The antibody Fv in this study covered a largely helical surface on a UPF0175 family protein from Cyanophyceae. Short loops joined the helices there, and nonpolar patches lay among prominent arginine and lysine side chains. All structures and binding outcomes described here are computational predictions, not experimental measurements.

Target sequence: MQITIDVPDNVAQRLSAEWGDVSHRLLEILVAEAYRSGIITAPEVCQILQLPSRLETHTFLKRMKVYLNHEGSEQLVNDIQTLLQELKTH

Starting Fv: VH: QVQLQQPGAELVKPGTSMKLSCKASGYTFTDYFMHWVKQRPGQGLEWIGMINPEIGNAKYNENFKSKATLTVDKSSSTAYMQFSSLTSEDSAVYYCVREDYEDGDVDGYFLYWGQGTTLTVSS VL: DIVLTQSPASLAVSLGQRATISCRASESLYFDGVLLLHWYQQKPGQPPKLLIFRASTLQSGIPVRFSGSGSRTDFTLTINPVEADDVATYYCHQYFKNPATFGSGTKLEIK

The two are predicted to dock like this:
Amino acid sequence: MQITIDVPDNVAQRLSAEWGDVSHRLLEILVAEAYRSGIITAPEVCQILQLPSRLETHTFLKRMKVYLNHEGSEQLVNDIQTLLQELKTH
Amino acid sequence: QVQLQQPGAELVKPGTSMKLSCKASGYTFTDYFMHWVKQRPGQGLEWIGMINPEIGNAKYNENFKSKATLTVDKSSSTAYMQFSSLTSEDSAVYYCVREDYEDGDVDGYFLYWGQGTTLTVSS
Amino acid sequence: DIVLTQSPASLAVSLGQRATISCRASESLYFDGVLLLHWYQQKPGQPPKLLIFRASTLQSGIPVRFSGSGSRTDFTLTINPVEADDVATYYCHQYFKNPATFGSGTKLEIK
Repeated sequence: MQITIDVPDNVAQRLSAEWGDVSHRLLEILVAEAYRSGIITAPEVCQILQLPSRLETHTFLKRMKVYLNHEGSEQLVNDIQTLLQELKTH
Repeated sequence: QVQLQQPGAELVKPGTSMKLSCKASGYTFTDYFMHWVKQRPGQGLEWIGMINPEIGNAKYNENFKSKATLTVDKSSSTAYMQFSSLTSEDSAVYYCVREDYEDGDVDGYFLYWGQGTTLTVSS
Repeated sequence: DIVLTQSPASLAVSLGQRATISCRASESLYFDGVLLLHWYQQKPGQPPKLLIFRASTLQSGIPVRFSGSGSRTDFTLTINPVEADDVATYYCHQYFKNPATFGSGTKLEIK
């Protein structure tokens, strides 16, 4: 199934500049949040993202736990901007 | 040492609501998913659902979506299951169980169980 | 939903003999080199106790007379030799997909 969403043009342009492959990054965020909410399991994360191993799946979920941590909205915004800045340097 | 403390027994009347508790100790409460399992007298095990204590999101077995609500209190390291409108079909033992896994893995199994709360719904 | 079918529902075995309990999954439980099927023992009035995880890995503190094996959908718990302490009900369990599911249980008795 394909999912289509409308994103304001200025936001879409900023996301493209920061992430490159916006579709893949959105899928990663969606899948990580689905796992954290119990909607899918870790084996399903691995299958959906086509990760090469359980170790890579563990690493992905651990990284995304830090990224998606919702302690304090201000801290989350700062963490997102830091990650976006690091992605620019690649 | 990991412990999950549950009240041993609760006796309630039909049509009431009830909140069962599961107090966790010996580990970082928000690091592990908490699951709930039902067992009717002389029957097998039935998964009710799970909750992520870090974010408060829960996933339910479809059979329990209208019956149970899972919540947590991070400050007391306690998980709760609240029933809507109890019937005699809800008489059972209810277990909380922590999802556990080996280092470097995410595929979980149920190692640490509470002792269970025997809920009796009787007129 | 992944259905786990256990057999037999009850089993009577003489002390010192072998007990064999089967669990069949409606879908493959294979994930990246491991089999995501777990075994629990439950005695009356107690919560389930983990015996074996990932089909064949013995949990710490469980006697070596318990063993597990399996392939993608067919799994076996073996108790050899059976001792009096093994009188219990045994359940298989998966959490490869939501909802988590259990087998219906196998009650082991001493003949």

Numbering runs sequentially along each chain, without an antibody scheme. Binder residues are marked VH or VL, and all others belong to the target. At the outset, VH CDR-H2 lay along Arg36 to Ile39, CDR-H3 reached the helix bearing His58, and VL covered Thr41, Pro43 and Arg54. Each variant was made from, and compared with, the best design so far, called the baseline.

## Variant 1: VH I55T

VH Ile55, in CDR-H2, packed against Arg36. With threonine in its place, the Fv was less likely to bind, by the model. No reliable pose emerged, but the smaller, more polar residue may have been a poorer partner for the hydrocarbon stem of the arginine.

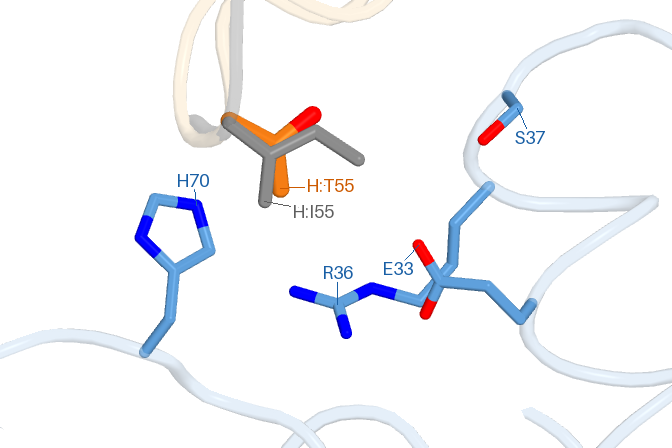
VH I55T laid onto the baseline pose near Arg36 and Ser37, with the old side chain gray, the new one orange and target residues blue. These views use one predicted model apiece and draw its polar contacts as dashes; a bond that most other predictions lack is treated as absent in the text.

## Variant 2: VH G104T

VH Gly104, in CDR-H3, only grazed Arg54, Leu55 and His58. Threonine left predicted binding about the same. It brushed the same residues, suggesting room for a side chain but little for it to engage.

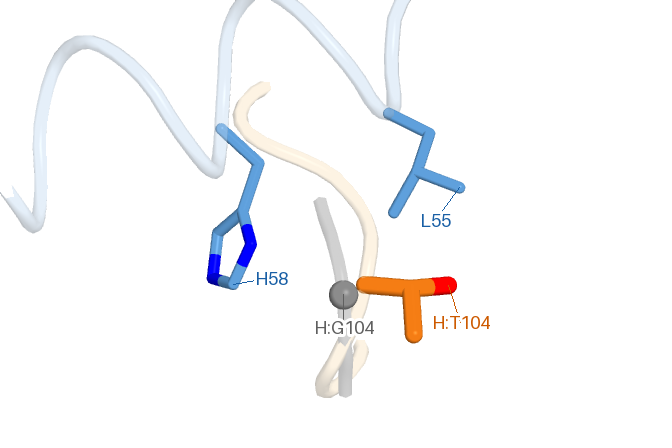
VH G104T beside Leu55 and His58.

## Variant 3: VH N57Q and VH V106M

VH Asn57, in CDR-H2, packed against Ser37 and hydrogen-bonded to it, while VH Val106, in CDR-H3, rested on Ala42, Thr57, His58 and Leu61. Lengthening both made little difference to predicted binding. VH Gln57 kept the packing without the hydrogen bond, and VH Met106 packed only on Ala42 and His58. The lost contacts seemed dispensable, unless the mutations offset each other.

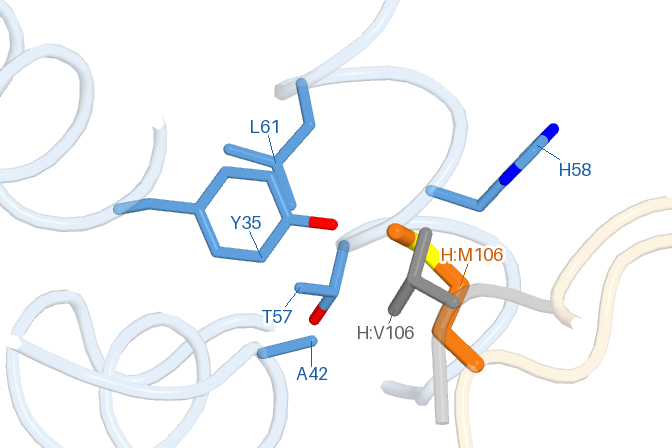
VH V106M among Ala42, Thr57, His58 and Leu61.

## Variant 4: VL Y95H

VL Tyr95, in CDR-L3, lay against Thr41. Predicted binding was stronger with histidine, and this variant became the baseline. The smaller ring barely reached Thr41, so the contacts did not explain the gain.

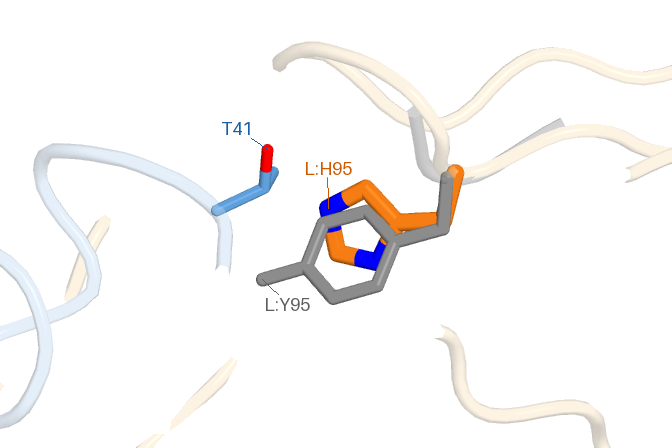
VL Y95H next to Thr41.

## Variant 5: VH A58T and VH V106P

VH Ala58, in CDR-H2, scarcely touched Ser37, and VH Val106 packed on Ala42 and Thr57. The double mutant had weaker predicted binding. The model could not place it with confidence. Proline may have constrained CDR-H3 awkwardly, or the branched threonine may have disturbed CDR-H2, but their effects could not be separated.

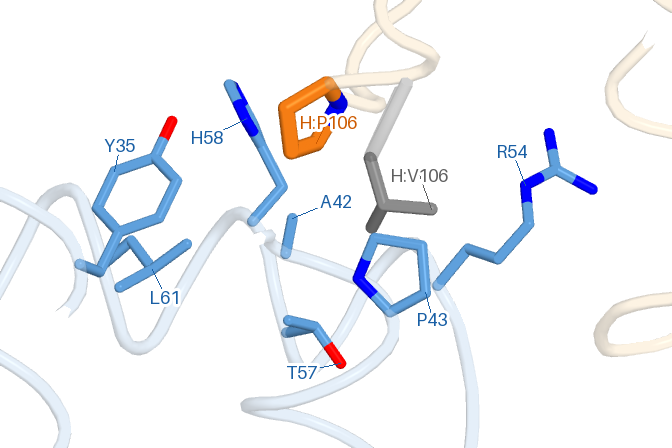
VH V106P near Ala42, Thr57 and His58.

## Variant 6: VL F31W

VL Phe31, in CDR-L1, sat on Pro43, Cys46 and Arg54. Tryptophan made the Fv more likely to bind, by the model, and was carried forward. It kept all three contacts and added Ala42 and Thr57, while VH Lys59 gained packing on Ile39. The broader indole ring probably covered this patch between helices more fully.

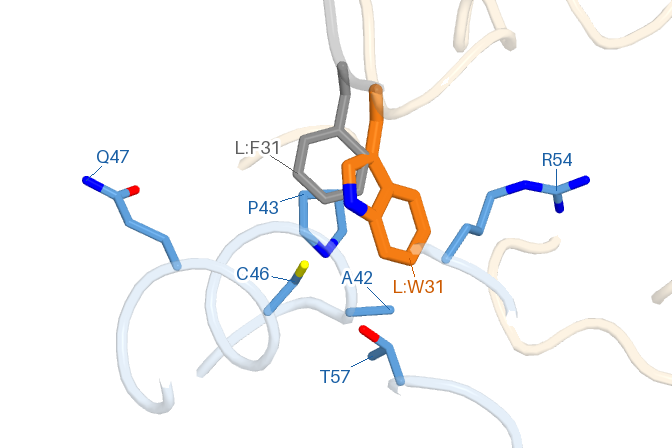
VL F31W among Ala42, Pro43, Cys46, Arg54 and Thr57.

## Variant 7: VH K59D

VH Lys59, in CDR-H2, lay across Gly38 and Ile39. Predicted binding fell sharply with aspartate. No dependable pose remained to inspect. The short side chain probably could not span this loop, and its negative charge may have sat badly near backbone carbonyls at the end of the preceding helix.

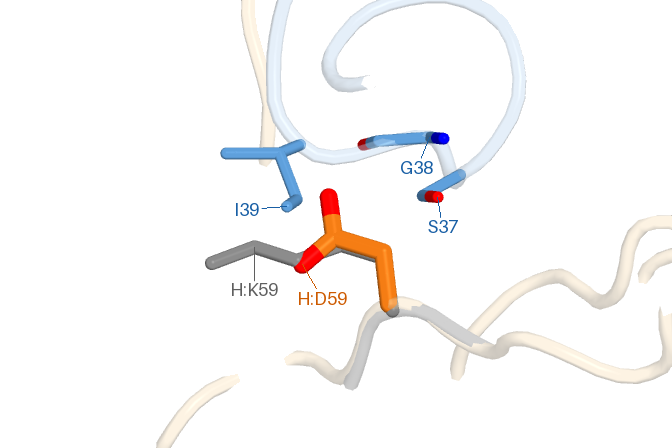
VH K59D laid onto the baseline pose beside Ser37, Gly38 and Ile39.

## Variant 8: VH I55P and VH A58E

VH Ile55 packed on Arg36, and VH Ala58 skimmed Ser37. Together, the mutations weakened predicted binding. Both new residues kept those contacts, and VH Asp31 gained a salt bridge to Lys65. However, the hydrogen bonds from VH Glu54 to Asn69 and VH Asn57 to Ser37 disappeared, as did the packing of VH Lys59 on Ile39. These losses suggested a disturbed CDR-H2, for which either mutation could have been responsible.

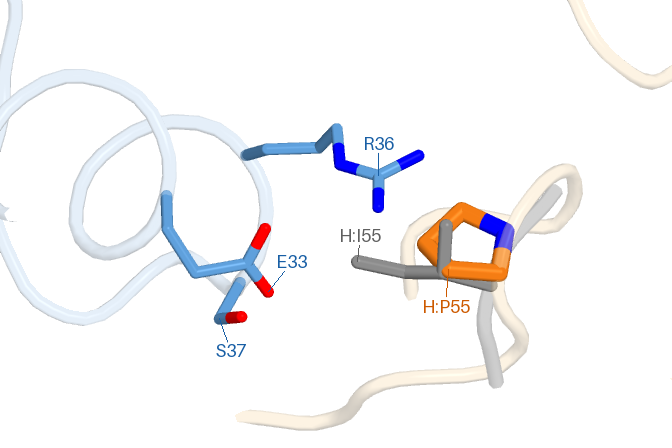
VH I55P near Glu33, Arg36 and Ser37.

## Variant 9: VL V34A

VL Val34, in CDR-L1, packed against Arg54. The alanine variant was about as likely to bind as the baseline, by the model. It still reached Arg54, so a methyl group apparently sufficed. Elsewhere, VH Asp31 paired with Lys65, while VH Lys59 left Ile39 and VH Val106 lost a backbone hydrogen bond to Tyr35.

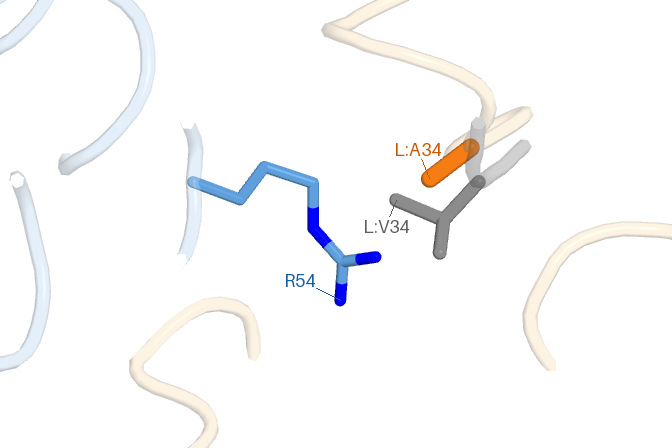
VL V34A beside Arg54.

## Variant 10: VH Y101L

VH Tyr101, in CDR-H3, made only glancing contact with Tyr35. Predicted binding hardly moved with leucine. Its contact was equally faint, suggesting that the aromatic ring had contributed little. A salt bridge from VH Asp31 to Lys65 and a backbone hydrogen bond from VH Gly104 to Arg54 appeared, and VH Lys59 lost Ile39.

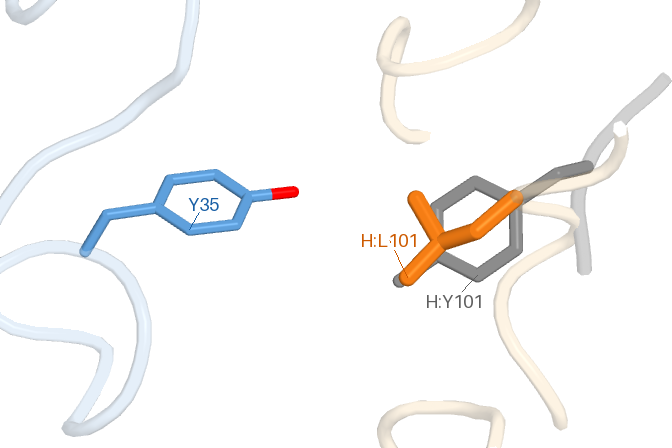
VH Y101L near Tyr35.

## Variant 11: VH I55W

Here tryptophan replaced VH Ile55 at its contact with Arg36. The Fv became far less likely to bind, by the model. The ring still packed on Arg36, and VL Leu36 gained contact with Pro43, so no lost interaction accounted for the drop. The indole may have been too bulky for the site.

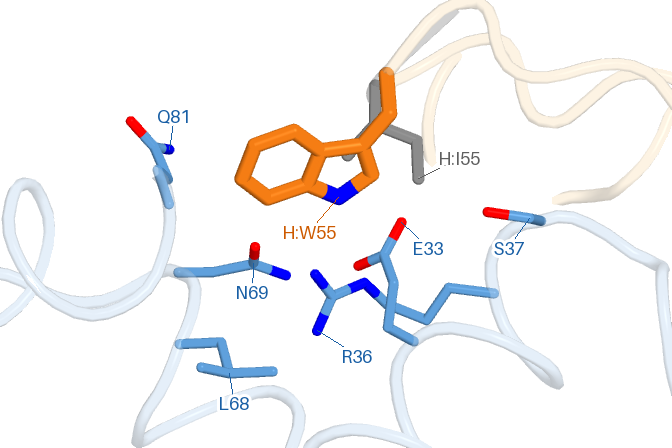
VH I55W near Glu33, Arg36, Leu68 and Asn69.

## Variant 12: VL F96M

VL Phe96, in CDR-L3, packed on Pro43 and hydrogen-bonded to Thr41 through its backbone. Methionine brought no appreciable change in predicted binding. Both interactions survived, although VH Val106 lost its backbone hydrogen bond to Tyr35. A flexible nonpolar chain seemed to serve as well as the ring.

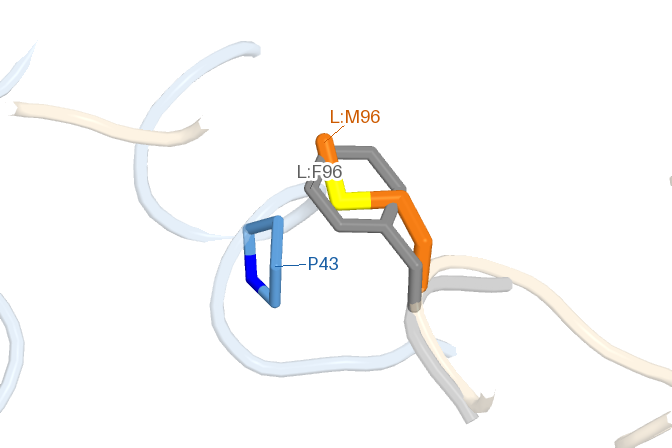
VL F96M against Pro43.

## Variant 13: VH V106S and VL N98S

VH Val106 packed on Ala42, His58 and Leu61, with a backbone hydrogen bond to Tyr35. VL Asn98, in CDR-L3, hydrogen-bonded to the backbone of Gly38 and Ile39. The two serines strengthened predicted binding, and both entered the baseline.

VH Ser106 kept the bond to Tyr35, packed against that residue, and hydrogen-bonded to His58 through both side chain and backbone. VH Asp105 and VH Asp107 also bonded to His58, whereas VH Gly104 lost its bond there and VH Lys59 left Ile39. VL Ser98 retained only faint contacts. The polar network around His58 was a plausible source of the gain, but neither serine was tested alone.

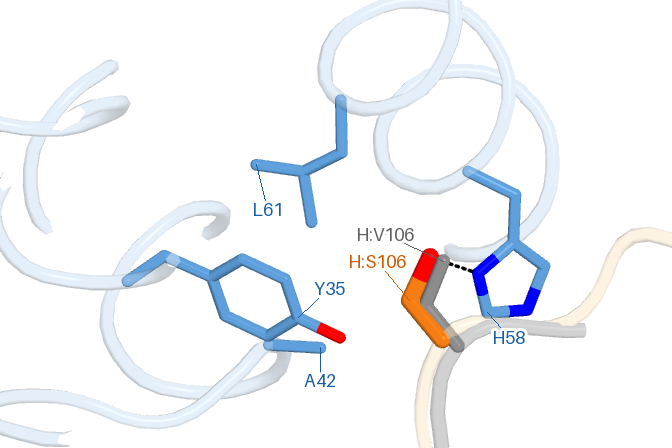
VH V106S among Tyr35, Ala42, His58 and Leu61.

## Variant 14: VH I55D

This mutation put a carboxylate where VH Ile55 had packed on Arg36. Predicted binding was much weaker. The Fv adopted a different pose, in which VH Asp55 lay near the like-charged Glu56. As with the other replacements here, the likely cost was the loss of isoleucine's particular nonpolar fit, for which a charge opposite to that of Arg36 was no substitute.

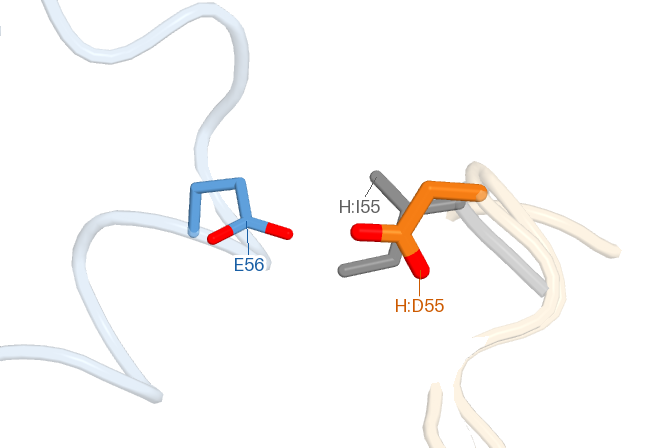
VH I55D near Glu56, with the baseline binder laid onto the new pose.

## Variant 15: VH Y101P

VH Tyr101 still lay at the fringe of Tyr35. With proline, the Fv was more likely to bind, by the model, and the mutation was kept. VH Pro101 had no steady target contact, but its neighbors rearranged. VH Asp103 packed on Lys65 and formed a salt bridge with it, and the backbone of VH Gly104 hydrogen-bonded to Tyr35. VH Asp105 gave up Arg54 and His58. Since leucine had made little difference, proline probably acted by restricting the backbone of CDR-H3.

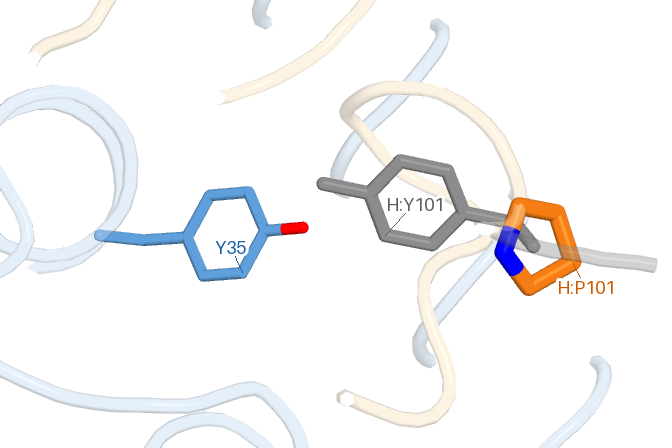
VH Y101P near Tyr35.

## Variant 16: VH T30S

VH Thr30, in CDR-H1, just brushed Lys65. Serine left predicted binding essentially unchanged. It made no lasting contact, as might be expected of a peripheral position.

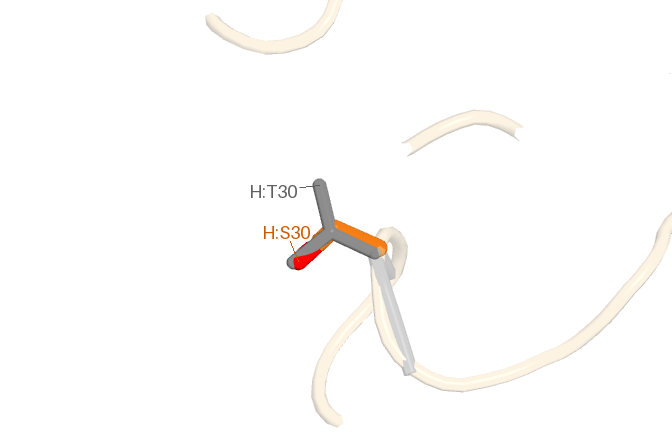
VH T30S, with no target residue close enough to be drawn.

## Variant 17: VH F33I and VL F96Y

VH Phe33, in CDR-H1, packed on Tyr35 and Arg36, while VL Phe96 engaged Pro43 and Thr41. This pair of mutations made the Fv less likely to bind, by the model. VL Tyr96 preserved both interactions, but VH Ile33 had no steady contact. VH Asp103 also stopped packing on Lys65, though VL Ser98 gained a hydrogen bond to the Gly38 backbone. Losing the VH ring was the likelier cause, but an effect of the added VL hydroxyl could not be excluded.

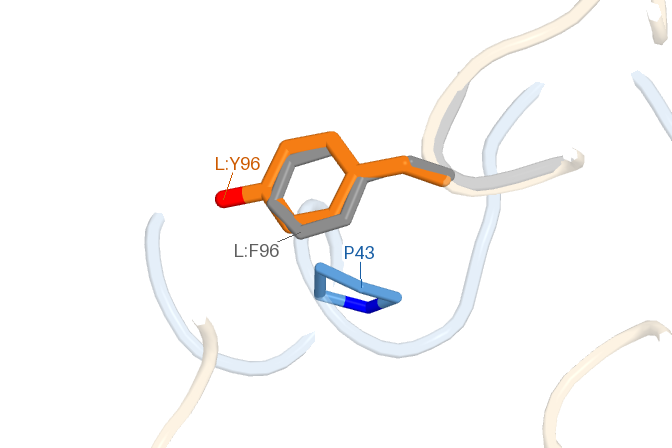
VL F96Y against Pro43.

## What the predictions favored

Variant 15 was the best design, combining VH Y101P and V106S with VL F31W, Y95H and N98S. Its interface was modelled with confidence, and its predicted binding was far stronger than that of the starting Fv.

Final Fv: VH: QVQLQQPGAELVKPGTSMKLSCKASGYTFTDYFMHWVKQRPGQGLEWIGMINPEIGNAKYNENFKSKATLTVDKSSSTAYMQFSSLTSEDSAVYYCVREDPEDGDSDGYFLYWGQGTTLTVSS VL: DIVLTQSPASLAVSLGQRATISCRASESLYWDGVLLLHWYQQKPGQPPKLLIFRASTLQSGIPVRFSGSGSRTDFTLTINPVEADDVATYYCHQHFKSPATFGSGTKLEIK

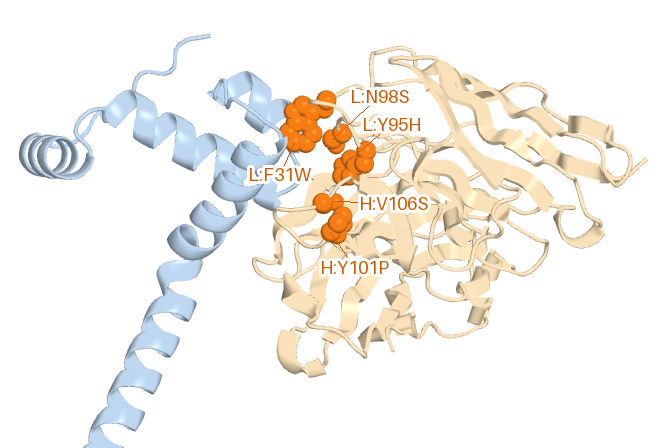
The final complex, with the target pale blue, the binder pale orange and the side chains that differ from the start as orange spheres.

The predictions favored well-fitted packing on two patches. On the helices bearing Pro43 and Arg54, this meant a broad aromatic ring at VL 31, supported by phenylalanine or methionine at VL 96 and, for unclear reasons, histidine over tyrosine at VL 95. Along Tyr35 to Gly38, it meant isoleucine at VH 55, lysine at VH 59 and probably an aromatic ring at VH 33.

The target's basic residues called for acidic partners. In the final model, VH Asp31, Glu54 and Asp103 paired with Lys65, VH Asp105 with Lys62, and VH Asp107 with Arg54. Proline at VH 101 appeared to shape CDR-H3 for this role. Serines at VH 106 and VL 98 were favored as a pair, although the His58 network did not persist in the final model. VH 30, VH 104 and VL 34 tolerated the modest changes tried.

Proline at VH 55 or VH 106 remained suspect, each having appeared only in an unfavorable pair with a larger residue at VH 58. The clearest things to avoid, by the model, were aspartate at VH 55 or VH 59, despite the basic surface, and a bulkier or more polar replacement for VH Ile55.